# An antibody Fv against a DUF1653 domain-containing protein

Target, a DUF1653 domain-containing protein: MDDARIKAQKDAQGWASVMAGNVYRHFKGGLYVVQGVAVHSETAELLVIYTSKDDPRKMWARPLEMFVSSVDKKKYPRAKQKKRFEKVKAVRNE

Starting Fv, numbered sequentially along the heavy (H:) and light (L:) chains: VH: QVQLLESGGGLVQPGGSLRLSCAASGFTDSILLMSWVRQAPGKGLEWVSGILEVSDSEYYADSVKGRFTISRDNSKNTLYLQMNSLRAEDTAVYYCARLGYHFKKFDYTEYWGQGTLVTVSS VL: QSVLTQPPSASGTPGQRVTISCSGSSSDVEHYDISWYQQLPGTAPKLLIYKDDDRSSGVPDRFSGSKSGTSASLAISGLQSEDEADYYCSAWEFSNPYWVFGGGTKLTVL

A model of the two together, with the target as the first chain:
């Protein structure tokens, strides 16, 4: 258990270094800012910590694997985005 | 089962252009990074360019910056390298390399294609 | 800028232990993940070691990596004739994915 959490902490730092501060669009239209990547203290699971762009007090956590996964086209056949969250380049400076 | 297949190499004169493609198939893990790495005849490996999946950030070696452009078409699982203003020193086999990540194992996977030859000669 | 230096050649006899060094600036080797690759003639490189000392799947445990200060090493114990190949180190990290390769080492099995 401790070895898994040690590995997870190192990987969380790496993922955060390339995700934190970026704005992502959820496939249902919302905009979110990634604040970091955390390790679930009980399970060692990697969690993306993000906030709503229009209200930073709304803080969310989602498993990293789910955050970077593709949209289920069977459930959402009309979704335009391939990925559940896609990085938005134009709004980074806000 | 997994495959990276490069194409688009060939003979070109100095100052010319080529576009390389790398088609990925059979992968079930999450992609982290795709890169182009080249090897001149009889020489070592040289990283050329890379693109990170989660940020779409593009990175270039100083030797190709301003002349080469990396891009992806996620709908086709294809990586591209647009090479402009080619020089003799760009002659090499160009490999596509894919770094993936297994979230439950906290482990990387890495695959390379077999390469495509680019020859820049007058 | 970042340069990883390897000896151009190394040699050993079957059964022997050989090491191949990879050195660079202190910030390059100390702070980045070091990988090692084997390249047989006419083939693409094969990953042996990543994250300094983790073996890739299917790589025998007679291959090992280590890092100390500004130098990293690949050790091959129980040297075999099929180990004759070119070996490369590389440095990489998430936050700045400039992938740097060493110049390569030709290993000859005598």
């Amino acid at each position: 258990m401790d070895d898994a959490r040690i590995k997870a902490q190192k990987d969380a730092q790496g993922w955060a270094s390339v995700m934190a501060g970026n704005v992502y669009r959820h496939f249902k239209g919302g905009l979110y800012v990634v604040q970091g990547v955390a390790v679930h203290s009980e399970t060692a699971e990697l969690l993306v910590i993000y906030t709503s762009k229009d209200d930073p007090r709304k803080m969310w956590a989602r498993p990293l694997e789910m955050f970077v996964s593709s949209v289920d086209k069977k459930k959402y056949p009309r979704a335009k985005q391939k990925k559940r969250f896609e990085k938005v380049k134009a709004v980074r400076n806000e | 089962q997994v495959q990276l297949l490069e194409s688009g190499g060939g003979l070109v004169q100095p100052g010319g252009s080529l576009r390389l493609s790398c088609a990925a198939s059979g992968f079930t893990d999450s992609i982290l990074l795709m890169s182009w790495v080249r090897q001149a005849p009889g020489k070592g490996l040289e990283w050329v360019s890379g693109i990170l999946e989660v940020s779409d950030s593009e990175y270039y070696a100083d030797s190709v910056k301003g002349r080469f452009t990396i891009s992806r078409d996620n709908s086709k699982n294809t990586l591209y390298l647009q090479m402009n203003s080619l020089r003799a020193e760009d002659t090499a086999v160009y490999y596509c390399a894919r770094l993936g990540y297994h979230f439950k194992k906290f482990d990387y996977t890495e695959y390379w294609g077999q390469g495509t030859l680019v020859t820049v000669s007058s | 800028q970042s340069v990883l230096t390897q000896p151009p050649s190394a040699s050993g006899t079957p059964g022997q232990r050989v090491t191949i060094s990879c050195s660079g600036s202190s910030s390059d080797v100390e702070h980045y993940d070091i990988s090692w690759y084997q390249q047989l003639p006419g083939t693409a490189p094969k990953l042996l070691i990543y994250k300094d000392d983790d073996r890739s799947s299917g790589v025998p445990d007679r291959f090992s990596g280590s890092k100390s200060g500004t130098s990293a090493s690949l050790a091959i114990s129980g040297l075999q004739s099929e180990d004759e190949a070119d070996y490369y180190c590389s440095a990489w990290e998430f936050s700045n994915p400039y992938w740097v390769f060493g110049g390569g080492t030709k290993l000859t099995v005598l």

Every structure here, and every gain, loss or lack of effect, was estimated by computation rather than measured.

## CDR-H2, CDR-H3 and CDR-L3 at the target's helices

The first step was H:L52D, and predicted binding was reduced. In the starting design, H:Leu52 of CDR-H2 packed against the target's Val18, a nonpolar side chain on a helix. With aspartate there, the complex could no longer be modelled with confidence. A carboxylate is costly to strip of water, and a valine offers it neither a charge nor a hydrogen bond in return, which probably accounts for the loss.

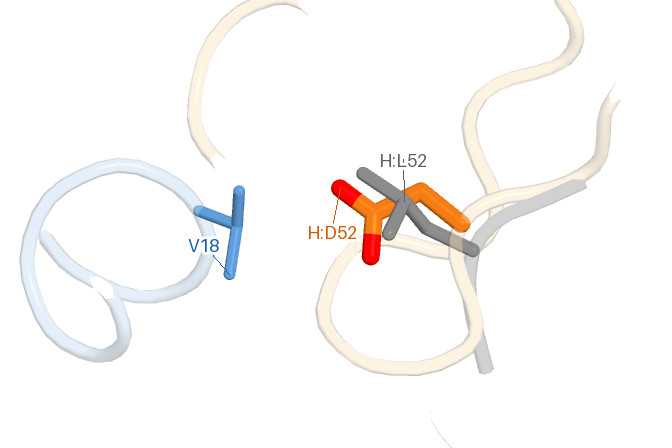
H:L52D overlaid on the earlier design's pose beside target Val18, with the old side chain in gray, the new one in orange and the target in blue. Only one of the repeated predictions is pictured each time, with dashes for its possible hydrogen bonds; the text goes by what most predictions agree on, which may be fewer bonds.

With H:F103K, in CDR-H3, the modelled interface deteriorated. H:Phe103 had lain against Trp15, Leu64, Glu65 and Val68 of the target, bridging two helical segments. Lysine might seem a reasonable partner for Glu65, but the neighbouring H:Lys104 already formed that salt bridge, and the rest of the patch is hydrophobic. The variant had no reliable pose, suggesting that a slender, charged chain could not replace the broad face of the ring.

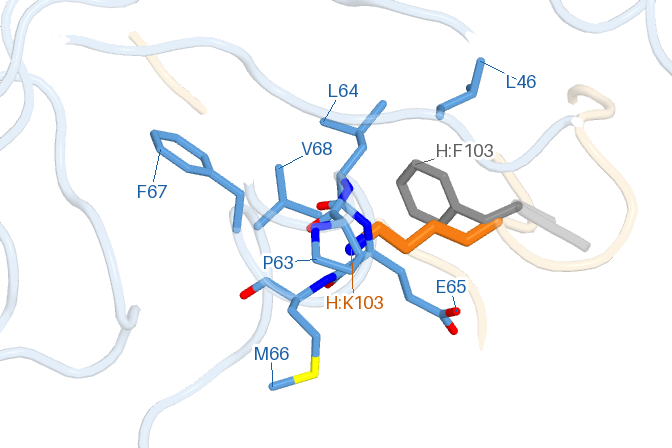
H:F103K superimposed on the earlier pose, among target residues including Leu46, Leu64, Glu65 and Val68.

H:F103V, at the same position, also underperformed the starting design in silico. Valine kept the site nonpolar, yet its complex was too uncertain to assign contacts. Taken with the lysine result, this implied that hydrophobicity alone was insufficient. A short, branched side chain probably cannot span the distance from the target's Trp15 to Leu64 and Val68 as phenylalanine did.

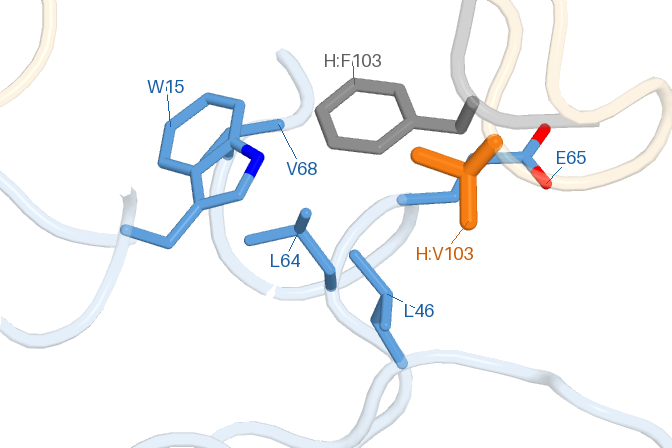
H:F103V with target residues Trp15, Leu46, Leu64, Glu65 and Val68.

In CDR-L3, L:F94M left predicted binding essentially unchanged. L:Phe94 had covered Gly14, Trp15 and Val18 on the target helix, and methionine packed against the same residues. Because glycine has no side chain, it leaves a shallow space on a helix surface, which either a ring or a long, flexible nonpolar chain could apparently fill. With nothing gained, the phenylalanine stayed.

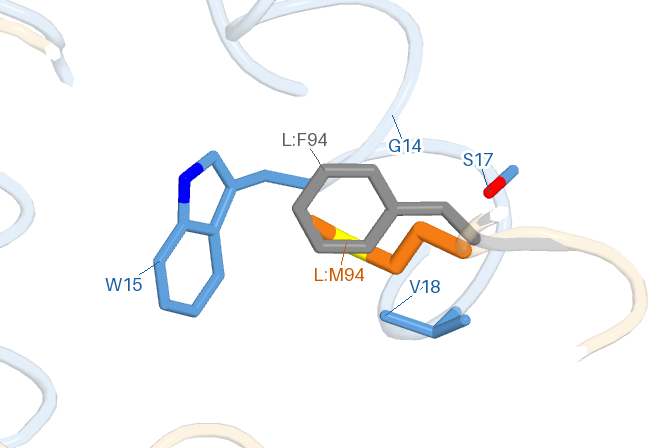
L:F94M beside the target's Gly14, Trp15, Ser17 and Val18.

Predicted affinity decreased with H:Y101F, in CDR-H3. H:Tyr101 had packed against the target's Asp11 and Trp15 while also hydrogen bonding to Asp11. Phenylalanine retains the ring and lacks only the hydroxyl, but that was enough to leave the binding mode uncertain. The likely explanation is that the hydroxyl helped fix the loop in place, and that its removal left an acidic group beside a ring with no donor to offer.

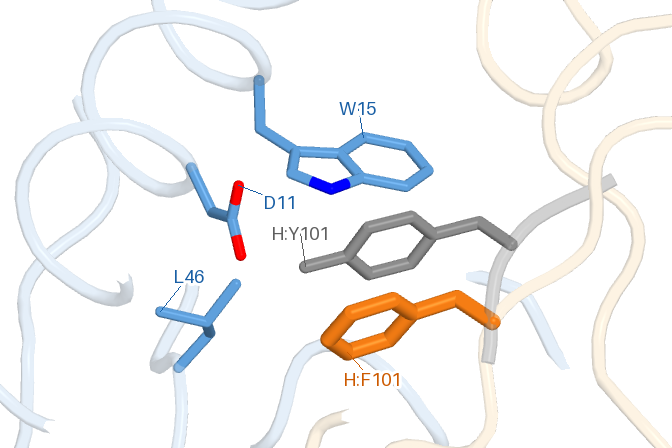
H:Y101F with Asp11, Trp15 and Leu46 of the target.

## Around target Val18 and the margins of the site

H:S55Q, in CDR-H2, was predicted to be harmless, though no better than the starting design. H:Ser55 had only grazed the target's Val18, Asn22, Tyr24 and Lys87. The longer glutamine hydrogen bonded to the backbone of Val18 and packed against Val18 and Lys87. Next door, however, the backbone hydrogen bond between H:Val54 and target Tyr24 disappeared. The gain and the loss may simply have cancelled, and the mutation was not kept.

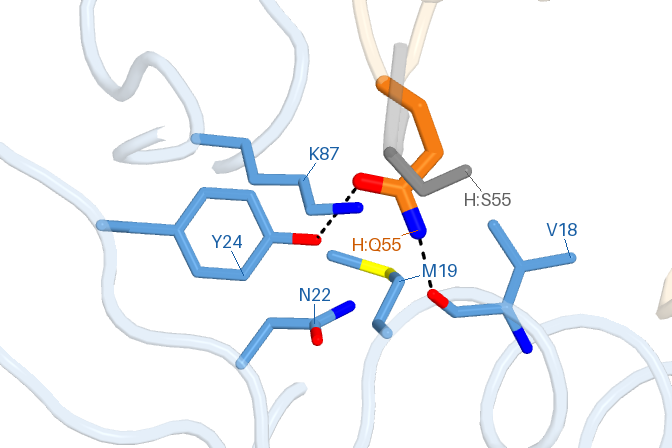
H:S55Q among target residues Val18, Met19, Asn22, Tyr24 and Lys87.

The next step, L:F94S, reduced predicted binding. Where L:Phe94 had rested on the target's Gly14, Trp15 and Val18, serine gave no dependable model of the complex. Since methionine had been tolerated, the requirement here seemed to be nonpolar bulk, whether aromatic or not. A small polar side chain would leave much of that helix face uncovered.

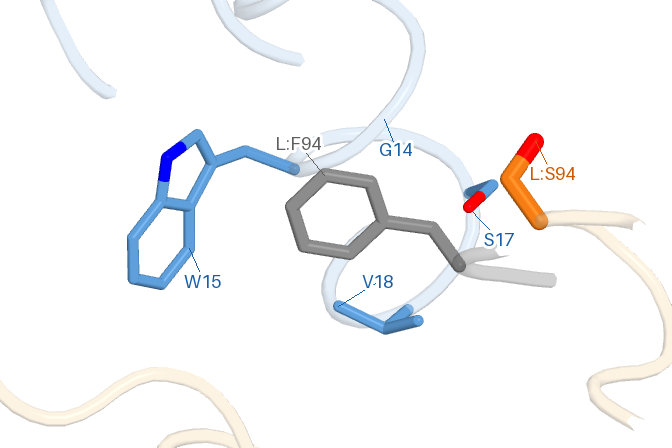
L:F94S next to Gly14, Trp15, Ser17 and Val18 of the target.

In CDR-H1, H:S30L was predicted to be harmful. H:Ser30 had made no persistent contact with the target, so there was no obvious interaction to lose, and the leucine variant could not be placed with confidence. The contacts do not explain this result, which spoke only against leucine at this position.

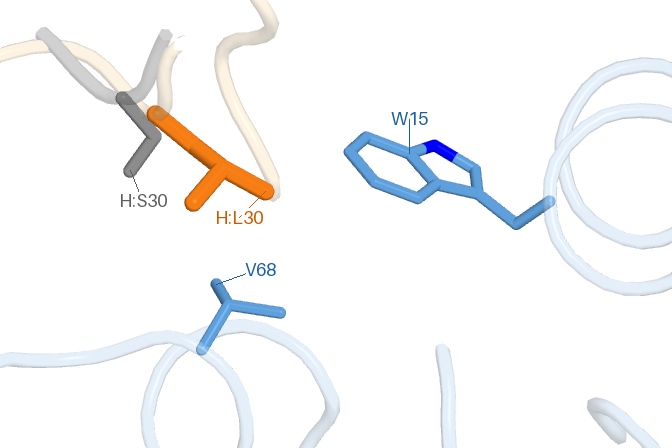
H:S30L laid onto the earlier design's pose, near target Trp15 and Val68.

The modelled interface also deteriorated with H:L52S. Serine removed the nonpolar bulk that H:Leu52 had presented to the target's Val18, and no convincing pose emerged. Unlike aspartate, serine carries no charge, so an unpaired charge could not be the whole explanation at this position. What both mutations gave up was the leucine's hydrophobic packing, which appeared to matter even though it involved a single target residue.

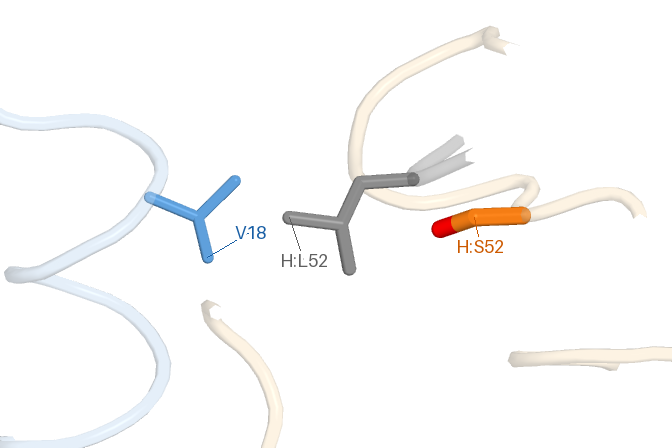
H:L52S facing the target's Val18.

L:S95V, in CDR-L3, made no appreciable difference to predicted affinity. L:Ser95 had been linked to the target's Ser17 by a backbone hydrogen bond, whereas valine merely brushed that residue. Such a bond at the margin of a site competes with water and may be worth little, which would fit the neutral outcome. The starting sequence remained the best design so far.

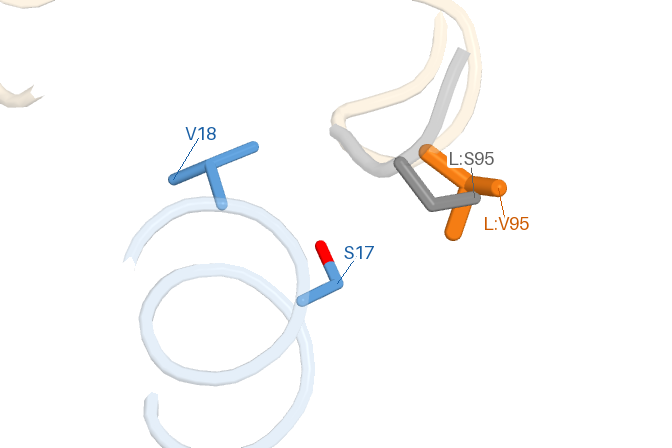
L:S95V beside target Ser17 and Val18.

Back in CDR-H2, H:D56L underperformed in silico. H:Asp56 had made only glancing contact with the target's Lys89, and the leucine variant did not settle into a trustworthy pose. So light a contact hardly explains the loss. One possibility is that the negative charge was useful at longer range, since this loop faced several target lysines; another is that aspartate helped to shape the loop.

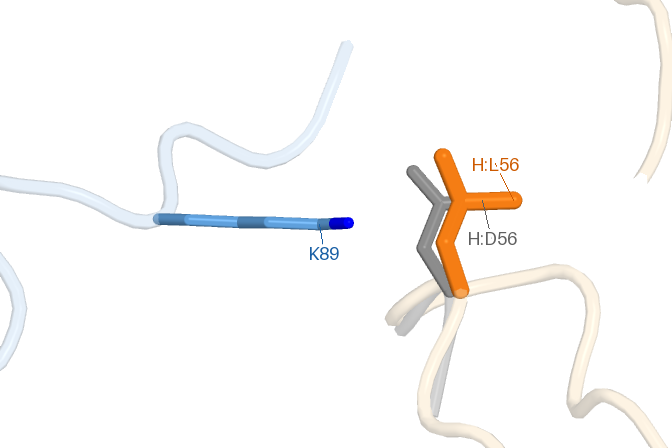
H:D56L overlaid on the earlier pose, with the target's Lys89.

## CDR-H1 and the rim of CDR-H2

With H:S30Y, the modelled interface improved greatly, and this variant became the best design so far. Whereas H:Ser30 had no lasting partner, tyrosine packed against the target's Trp15 and Val68, extending the hydrophobic cluster already occupied by H:Phe103. Elsewhere, H:Phe106 picked up contacts with target Lys7 and Asp11, hinting that the whole Fv sat a little differently.

Leucine had been unfavorable here, so added hydrophobicity cannot have been sufficient. The longer reach and flat face of tyrosine probably suited the surface formed by the tryptophan and valine, although the ring's contribution was not separated from that of its hydroxyl.

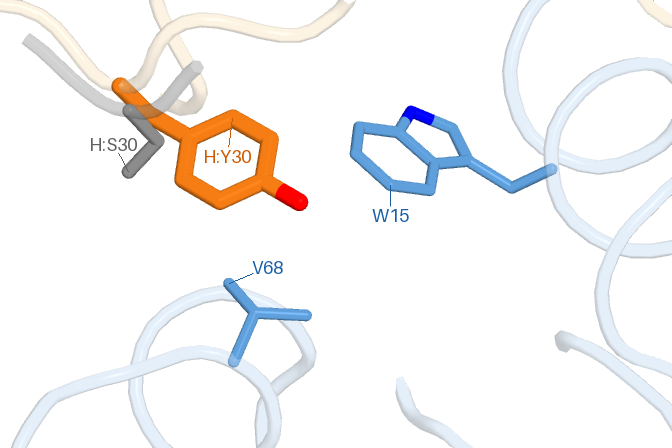
H:S30Y with Trp15 and Val68 of the target.

H:S57D was then added to that design, and predicted affinity increased. H:Ser57 in CDR-H2 had only just reached the target's Lys87, on a strand, and aspartate turned this into a salt bridge. The salt bridge from H:Glu53 to target Lys83 was lost, as was the packing of H:Phe106 on target Ala44, but the balance was favorable. An additional acid plausibly suited this lysine-rich edge of the target. H:S30Y+H:S57D was carried forward as the best design so far.

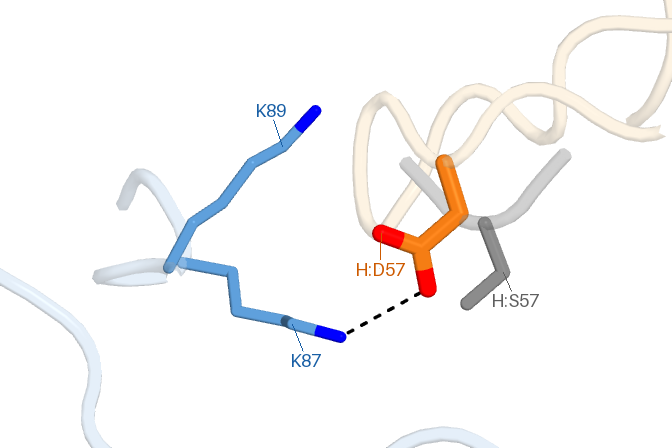
H:S57D near the target's Lys87 and Lys89.

## CDR-L1 and CDR-H3

Predicted binding was unchanged when L:V29M was introduced into the double mutant. Neither valine nor methionine at this CDR-L1 position made a sustained contact with the target. The longer side chain presumably had nothing within reach to pack against, and it was not retained.

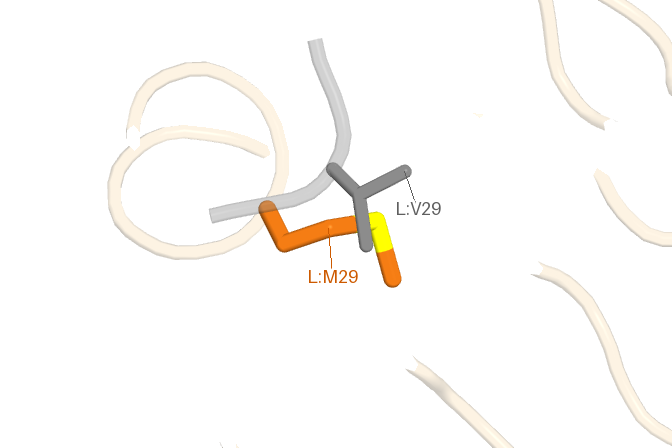
L:V29M, with no target residue close enough to be drawn.

H:F106V, in CDR-H3, caused a large decrease in predicted affinity relative to the best design so far. H:Phe106 had packed against the target's Lys7, Ala8 and Asp11 on the helix and against Leu46 on a strand. Valine kept only the Asp11 contact. The backbone hydrogen bond between L:Ser95 and target Ser17 reappeared, but evidently could not compensate. As at H:Phe103, valine was probably too short to bridge separate elements of the target's fold.

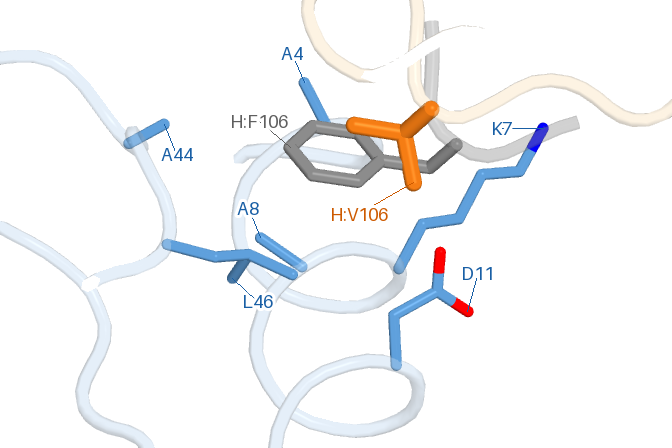
H:F106V among target residues Ala4, Lys7, Ala8, Asp11, Ala44 and Leu46.

## What the target asks of a binder

The best design overall was H:S30Y+H:S57D, which far outperformed the starting Fv in silico and had a confidently modelled interface.

Its sequence: VH: QVQLLESGGGLVQPGGSLRLSCAASGFTDYILLMSWVRQAPGKGLEWVSGILEVSDDEYYADSVKGRFTISRDNSKNTLYLQMNSLRAEDTAVYYCARLGYHFKKFDYTEYWGQGTLVTVSS VL: QSVLTQPPSASGTPGQRVTISCSGSSSDVEHYDISWYQQLPGTAPKLLIYKDDDRSSGVPDRFSGSKSGTSASLAISGLQSEDEADYYCSAWEFSNPYWVFGGGTKLTVL

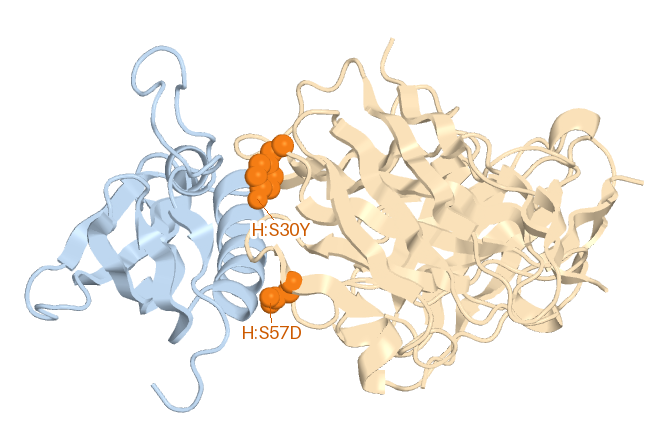
The whole final complex, with the target in pale blue, the binder in pale orange and the side chains at H:S30Y and H:S57D as orange spheres.

The predictions favored, above all, generous coverage of the target's Trp15 and its hydrophobic neighbours. In the final model, H:Tyr30, H:Leu32, H:Val54, H:Tyr101, H:Phe103 and L:Phe94 all packed against that tryptophan. Aromatic rings were preferred where a side chain had to span separate parts of the target: H:Tyr30 and H:Phe103 between Trp15 and Val68, and H:Phe106 between the helix and Leu46. Around target Val18, the models favored nonpolar bulk, with leucine at H:52 and either phenylalanine or methionine at L:94.

Around this core, the predictions favored matching polar groups. The hydroxyl of H:Tyr101 suited target Asp11, and acidic residues in CDR-H2 suited the lysine-rich edge, where H:Asp57 paired with Lys87 and H:Asp56 ended up paired with Lys83. Further salt bridges joined H:Lys104 to target Glu65, L:Asp33 to Lys10 and L:Lys51 to Asp11, though none was tested by mutation. The framework residue H:Arg72 lay close to the like-charged target Lys83, a possible liability that also went untested.

The models argued against shrinking the CDR-H3 phenylalanines, placing small polar or charged residues on the hydrophobic patch, removing the hydroxyl of H:Tyr101, or putting leucine at H:30 or H:56. The mutations tried at H:55, L:29 and L:95 were tolerated without predicted benefit. The favored gains came from positions that had scarcely engaged the target, once they received a side chain matched to the surface opposite: an aromatic ring for Trp15 and Val68, and an acid for Lys87.